Q: The target is a cell wall-associated NlpC family hydrolase from Nonomuraea, possibly only one domain of it, and the binder is an 82-residue minibinder. Which surface of the target does the binder cover? These are the two starting sequences.
Target: MVRPDSGKPSTVGPGSGRPSKDRTRPGPPPSDGARPGTPPSPSKATPKKRSSDHSPGRKRTTRTRGDLAATAAIARLGTPFSWGGGNPAGPSRGIGRGAGTVGFDCSGLTLYAWSRAGVKLGHYTGTQFRQGKRVRLSDLRRGDLVFFGGGTGDPTHVGLYLGNGIMIHAPKTGDVVKKTDFLDSTYYRPRYRGAVRPG
Starting binder: MNGYYEELYTEKGKKVAQEIYKIAKKEYEKYLAGEYSSKKEMKNKVLKLAMKLKPKLNVTKAAFIHLILTMIQVAIGELEEQ

Modelled complex:
Amino acid sequence: MVRPDSGKPSTVGPGSGRPSKDRTRPGPPPSDGARPGTPPSPSKATPKKRSSDHSPGRKRTTRTRGDLAATAAIARLGTPFSWGGGNPAGPSRGIGRGAGTVGFDCSGLTLYAWSRAGVKLGHYTGTQFRQGKRVRLSDLRRGDLVFFGGGTGDPTHVGLYLGNGIMIHAPKTGDVVKKTDFLDSTYYRPRYRGAVRPG
Amino acid sequence: MNGYYEELYTEKGKKVAQEIYKIAKKEYEKYLAGEYSSKKEMKNKVLKLAMKLKPKLNVTKAAFIHLILTMIQVAIGELEEQ
Repeated sequence: MVRPDSGKPSTVGPGSGRPSKDRTRPGPPPSDGARPGTPPSPSKATPKKRSSDHSPGRKRTTRTRGDLAATAAIARLGTPFSWGGGNPAGPSRGIGRGAGTVGFDCSGLTLYAWSRAGVKLGHYTGTQFRQGKRVRLSDLRRGDLVFFGGGTGDPTHVGLYLGNGIMIHAPKTGDVVKKTDFLDSTYYRPRYRGAVRPG
Repeated sequence: MNGYYEELYTEKGKKVAQEIYKIAKKEYEKYLAGEYSSKKEMKNKVLKLAMKLKPKLNVTKAAFIHLILTMIQVAIGELEEQ
């Protein structure tokens, strides 16, 4: 049962940071952040995140494919979740119970986003988990795919990394494409399965 | 003319995807009822059953397998949300 963890603590709320519990009902993922895990002990630490895509206040003149994918995904914040939804052109009607909803499932959002960067992904988290270079947590870069769940089998969820422990993803029926701090999430952090850079 | 992801979006592809989804849903319900020893065994049965539908689409075997895996993921995800 991969059900979302609705047993979340009631509290909260506010602390605000944790929207997580954000009312949006998180199924599985509430959202919350986890602790940032430990960072890798970096061999360096430094700039894993490519400084350039982190220069606020300065216009960027060069984009990686991951930046293009992230921009495309962000343009879809608020789009409903729909099982089976999503294609390279945008949100679409799903399958099964999703047939009544134009939207994305988790891997449909990521495939849409990366198609805008010229990379074709399969519409299945297990396929996406193998479609690119494996990336260590300490080396995550905007656009990388981050995977969760499934035990030792194929992952059951995927999001697209935006930086600073945040992903954008389509979480579950009844919810919308949203940002979630997965490193500070008591739900996502322990279910993390690694990351892939498609392009 | 299109990769395997695009087959889901044609009318013929959507009909075949819905047939695969129904097979996956039925077999997953059997798994929940204890008729399979593992999810892997149930998924293999779905693959075997749904592969009989491949002649309805002109795609490679690899592309058709990805469609089946997608429909299995949809069916399992949907049922587990209930």

A: Mostly loops. The binder lies across target W83 and the nearby stretch N87 to P88, the loop from I95 to R97, and the run from K120 to Y124, which leads into T125 and T127 on a helix. Target T173 sits at one edge. This surface mixes an exposed aromatic ring, a little greasy area, a positive charge at R97 and a good deal of open backbone. Binder helix 4 does most of the work, helped by Y5 and Y9 on helix 1 and Y21 on helix 2. Both the structures and the verdicts that follow are a model's computed judgments of the interface, not laboratory measurements.

Q: The first candidate is E81->D. Binder E81 follows helix 4, where it hydrogen-bonds to the side chains of target W83 and T173 and to the T173 backbone, and rests against W83. In which direction does binding to the target change?

A: Downward: binding is predicted to deteriorate, so E81 stays. D81 keeps all of those hydrogen bonds in the model and also touches T173, though the pose shifts. The contacts don't account for the loss. Perhaps the acid, one carbon shorter, holds the same partners less comfortably.

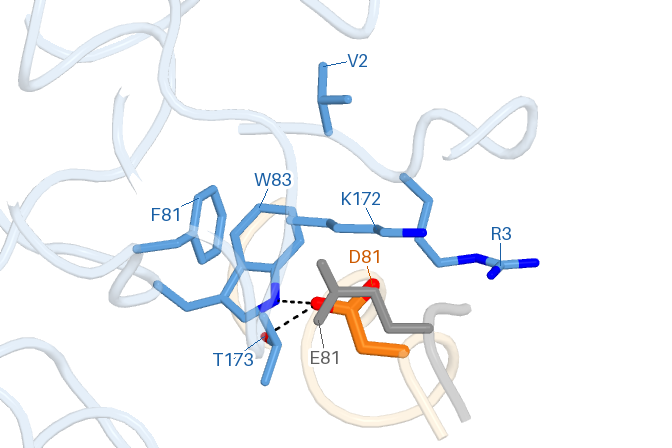
Close-up of E81->D, with the old side chain in gray, the new one in orange and target residues V2, R3, F81, W83, K172 and T173 in blue. Here and below, any dashes link polar atoms that lie close in one sampled model; the text follows the consensus of the predictions, so the two can differ.

Q: Next is M71->R, on helix 4. Binder M71 lies against target I95. What happens to binding when the binder carries R71?

A: Binding probably deteriorates, and by a large margin, so the parent sequence keeps M71. R71 still touches I95, but the pose moves and binder T70 no longer packs against target H123, although V74 now reaches I95. A likely reason is that a charged side chain is a poor partner for greasy I95.

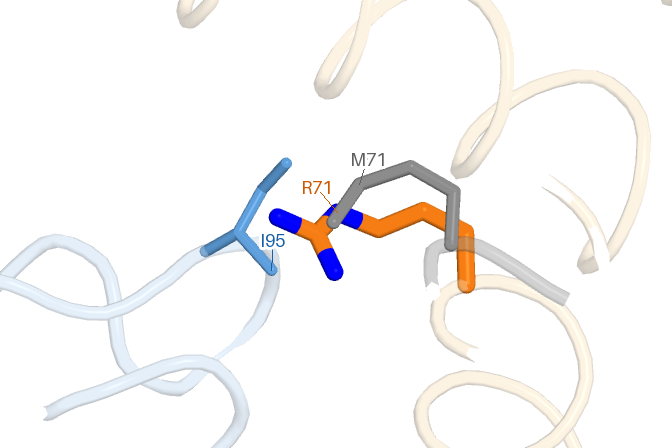
Close-up of M71->R beside target residue I95.

Q: Back to position 81, with E81->Y. The parent sequence still has the acid there, bonded to target W83 and T173. What is your best estimate: does the swap strengthen, weaken or preserve binding?

A: It weakens binding, by this estimate, and severely. E81 is retained. The model can't place the Y81 variant on the target with any confidence, so there are no new contacts to read. The tyrosine has no negative charge and is much bulkier, and either difference could be to blame.

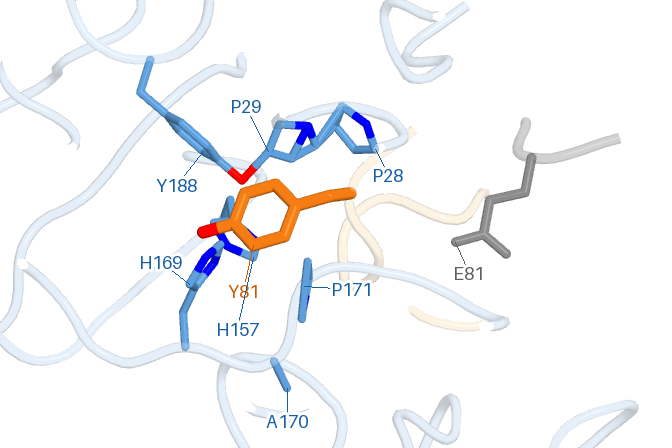
Close-up of E81->Y, with the variant laid onto the earlier design's pose and target residues P28, P29, H157, H169, A170, P171 and Y188 drawn.

Q: The next candidate is E78->I, near the end of helix 4. Binder E78 packs against target W83 and R97 and hydrogen-bonds to the R97 backbone. Is the swap expected to increase affinity?

A: No; essentially no change is expected, and the parent sequence keeps E78. I78 lies against W83, G96 and R97. Its side chain can't hydrogen-bond, but the binder's own backbone at 78 now bonds to R97. In the shifted pose, binder Q18 and V74 both reach target I95. Greasy packing may make up for the lost polar contact.

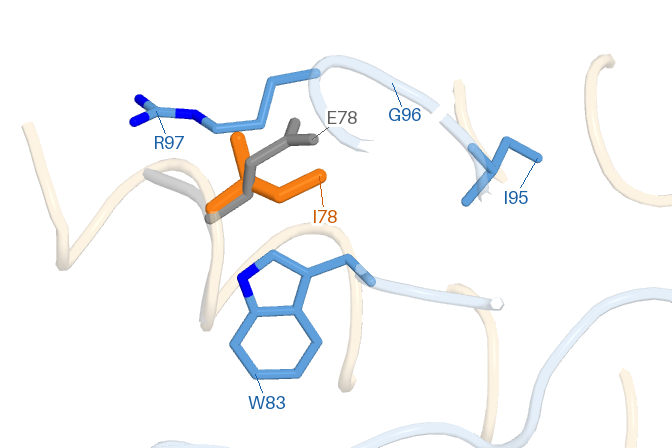
Close-up of E78->I, with the old binder laid onto the new pose and target residues W83, I95, G96 and R97 drawn.

Q: Now V74->N, one helical turn before position 78. Binder V74 packs against target W83. What is the impact on binding strength?

A: Binding strength is predicted to fall sharply, so V74 remains. The N74 variant gets no trustworthy placement on the target. Asparagine is close to valine in size but polar, so the likely problem is the loss of a greasy surface facing W83.

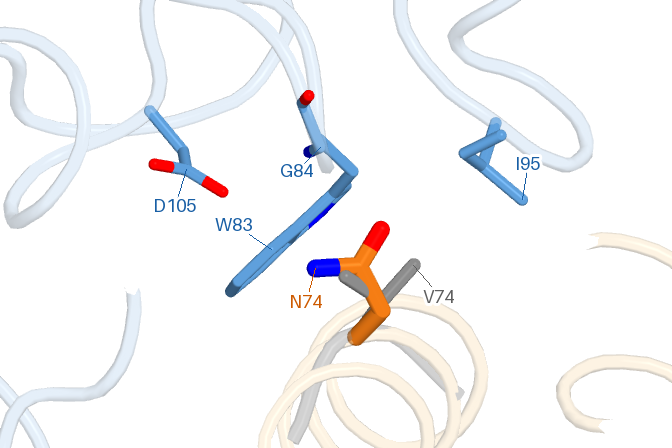
Close-up of V74->N, with the variant laid onto the earlier design's pose and target residues W83, G84, I95 and D105 drawn.

Q: T70->V makes the reverse kind of change, polar to greasy. Binder T70, on helix 4, packs against target H123 and hydrogen-bonds to its backbone. In which direction does affinity shift?

A: Downward; affinity likely drops a long way, and T70 stays. No reliable pose emerges for V70. Valine has nearly the same shape as threonine but no hydroxyl, so the missing hydrogen bond to the H123 backbone is the natural suspect.

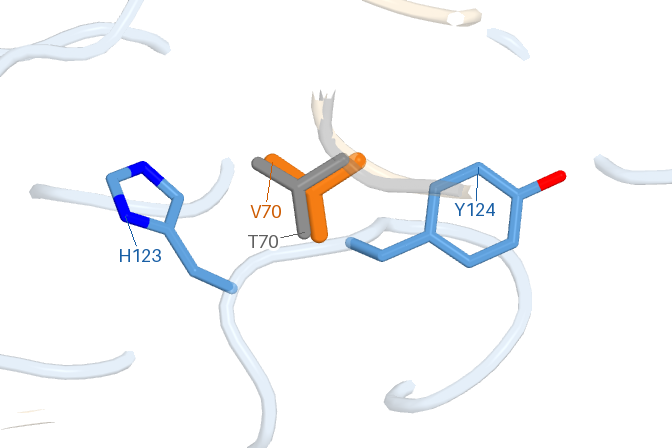
Close-up of T70->V, with the variant laid onto the earlier design's pose and target residues H123 and Y124 drawn.

Q: Position 78 again, this time E78->D. The parent sequence still has E78 against target W83 and R97, bonded to the R97 backbone. Which way does binding go?

A: Downward: a steep loss is predicted, and E78 is kept. The model is unsure where the D78 variant sits. The charge is unchanged, so the shorter side chain is the likelier culprit, as it has less reach and less surface to lay against W83 and R97.

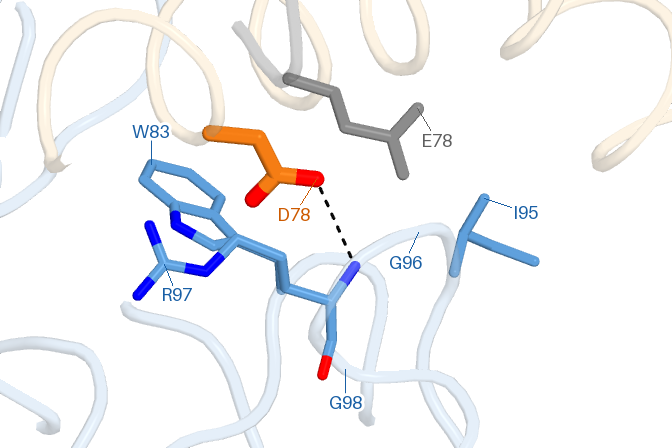
Close-up of E78->D, with target residues W83, I95, G96, R97 and G98 drawn.

Q: On helix 1, the candidate is Y9->K. Binder Y9 packs against target N87 and P88. What happens to binding when a lysine takes its place?

A: Binding probably improves, and K9 joins the parent sequence. K9 itself makes no steady contact with the target. Around it the pose shifts: binder Y5 moves onto target P88 and off L121 and G122, Q18 reaches I95, and H66 packs against G122. The contacts don't clearly explain the gain, but they do suggest that the tyrosine's packing here can be spared.

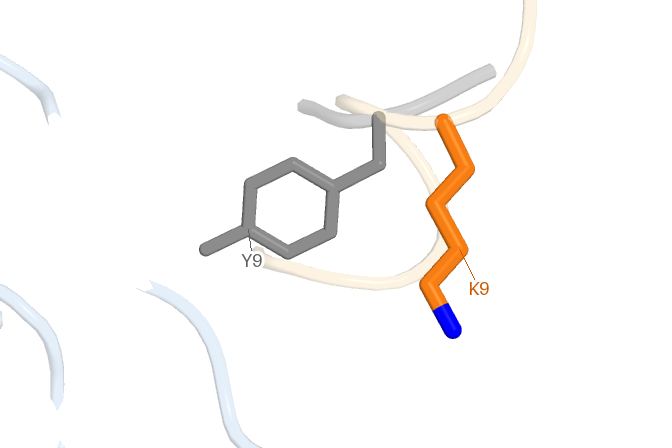
Close-up of Y9->K, with the old binder laid onto the new pose and no target residue close enough to be drawn.

Q: With K9 in place, the next candidate is E78->Q. Binder E78 now packs against target W83, G96 and R97 and still hydrogen-bonds to the R97 backbone. Does the swap strengthen, weaken or preserve binding?

A: It strengthens binding, by this estimate, so the parent sequence now carries K9 and Q78. Q78 keeps the packing, and its side chain hydrogen-bonds to the backbones of both I95 and R97, while the binder's backbone at 78 also bonds to R97. Glutamine is as long as glutamate but uncharged, which seems to suit this stretch of open backbone.

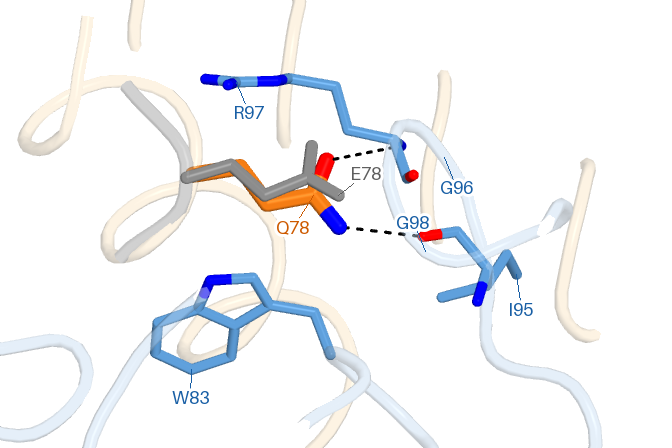
Close-up of E78->Q, with target residues W83, I95, G96, R97 and G98 drawn.

Q: Next door is G77->K. Binder G77, on helix 4, only grazes target W83. Is the lysine expected to increase affinity?

A: No; a large decrease is expected, and G77 stays. The K77 variant has no dependable pose. Glycine has no side chain, so a long, charged one probably crowds a place where the helix runs close to the target.

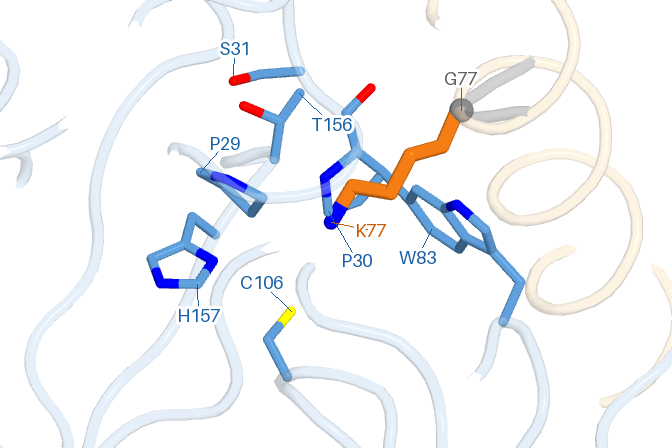
Close-up of G77->K, with the variant laid onto the earlier design's pose and target residues P29, P30, S31, W83, C106, T156 and H157 drawn.

Q: V74->W returns to the valine, which in the current parent sequence packs against both target W83 and I95. What does the larger greasy residue do to binding strength?

A: Binding strength is predicted to fall heavily, so V74 is kept. Again the model finds no convincing pose. W74 is greasy, as the earlier N74 was not, so polarity can't be the fault here; sheer size is the likely one.

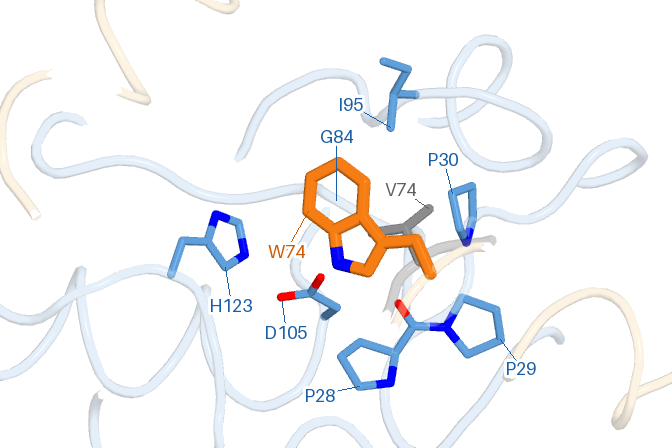
Close-up of V74->W, with target residues P28, P29, P30, G84, I95, D105 and H123 drawn.

Q: M71->F also replaces one greasy residue with another. Binder M71 packs against target I95. In which direction does affinity shift?

A: Downward; affinity likely drops severely, and M71 stays. F71 still touches I95, but the pose shifts, and binder Y5 gives up its hydrogen bonds to the backbones of target L121 and H123 for packing on N87. The stiffer, bulkier ring may push the binder out of place.

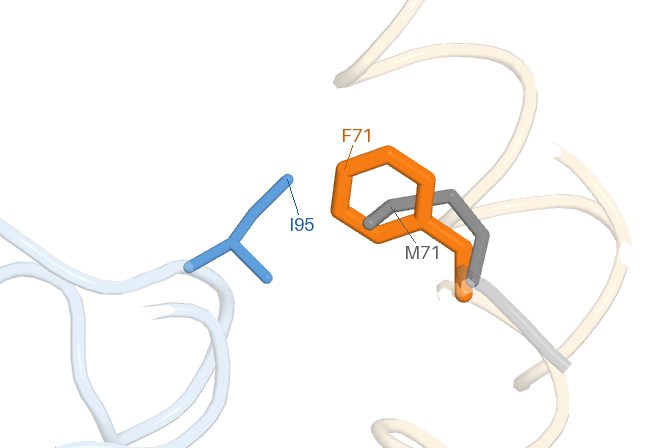
Close-up of M71->F beside target residue I95.

Q: On helix 2, the candidate is Y21->R. Binder Y21 packs against target I95 and G96. Which way does binding change?

A: Downward: binding is predicted to deteriorate badly, and Y21 stays. The R21 variant can't be placed with confidence. Arginine swaps a flat aromatic ring for a charged chain, probably a poor match for I95.

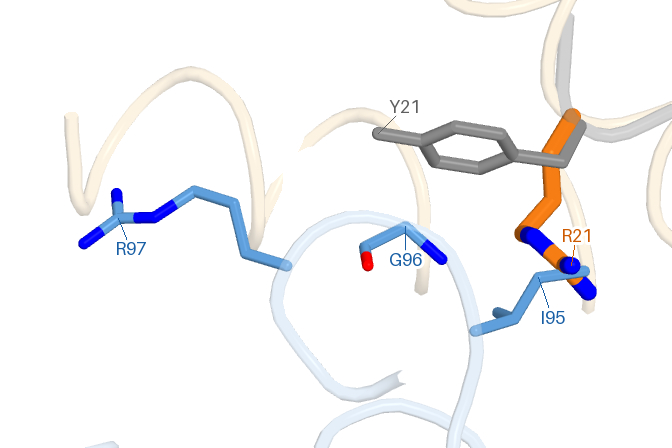
Close-up of Y21->R, with the variant laid onto the earlier design's pose and target residues I95, G96 and R97 drawn.

Q: H66->D sits at the start of the helix 4 contacts. Binder H66 packs against target G122, H123, Y124 and T127, and hydrogen-bonds to T127 and to the H123 backbone. What happens to binding with the acid?

A: Binding probably improves, and D66 joins K9 and Q78 in the parent sequence. D66 packs only on G122, but it hydrogen-bonds to T127 and to the backbones of both H123 and Y124. In the shifted pose, binder T70 bonds to the Y124 backbone instead of H123's, and Q82 bonds to R97. A small acid seems well suited to such a polar spot.

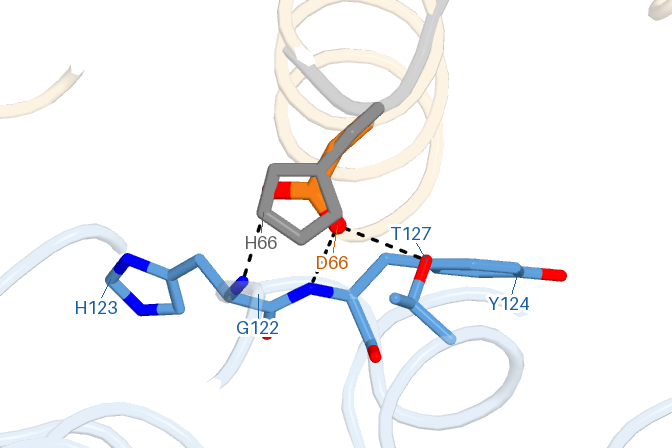
Close-up of H66->D, with the old binder laid onto the new pose and target residues G122, H123, Y124 and T127 drawn.

Q: Position 21 once more, with Y21->F. Binder Y21 still packs against target I95 and G96. Does removing its hydroxyl strengthen, weaken or preserve binding?

A: It roughly preserves binding, by this estimate, so the parent sequence keeps Y21. F21 packs against the same two residues, though binder Q82 loses its hydrogen bond to R97. The ring, rather than the hydroxyl, appears to be what matters.

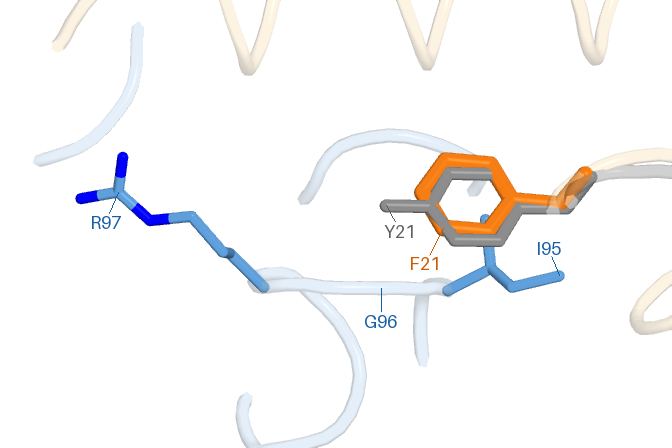
Close-up of Y21->F, with target residues I95, G96 and R97 drawn.

Q: Which design stands as the overall best, and how does it compare with the starting one?

A: The one carrying Y9->K, E78->Q and H66->D. It is predicted to bind far better than the starting design, with a confidently modelled interface, though whether it really binds is unknown.
Final binder: MNGYYEELKTEKGKKVAQEIYKIAKKEYEKYLAGEYSSKKEMKNKVLKLAMKLKPKLNVTKAAFIDLILTMIQVAIGQLEEQ

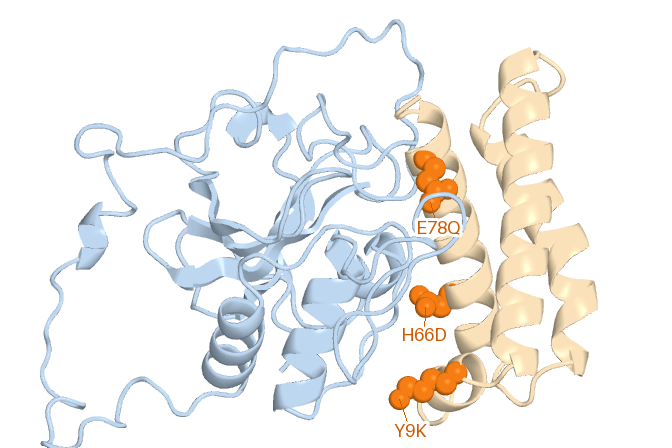
The whole final complex, with the target in pale blue, the binder in pale orange and the side chains that differ from the start as orange spheres.

Q: What, then, does this target want from a binder?

A: The predictions favor a helix 4 whose side chains are closely matched to the target. Facing W83 and I95, position 74 wants a compact greasy residue such as valine, neither polar nor very large. Position 71 wants methionine's flexible greasy chain against I95, not a charge or a rigid ring. Position 21 wants an aromatic ring over I95 and G96, with or without a hydroxyl.

The target's open backbone wants polar partners. Position 70 needs threonine's hydroxyl near H123 and Y124, and position 66 does better with a small acid than with histidine. At 78, length matters: glutamine is favored, isoleucine matches glutamate, and the shorter aspartate fails. Position 81 favors glutamate beside W83 and T173 over aspartate or tyrosine. G77 is best left bare, at least in place of lysine. Position 9 tolerates lysine without touching the target, though why it helps remains unclear.

The wider caution is that keeping a contact isn't enough: R71, F71 and D81 all hold on to their old partners and are still predicted to bind less well.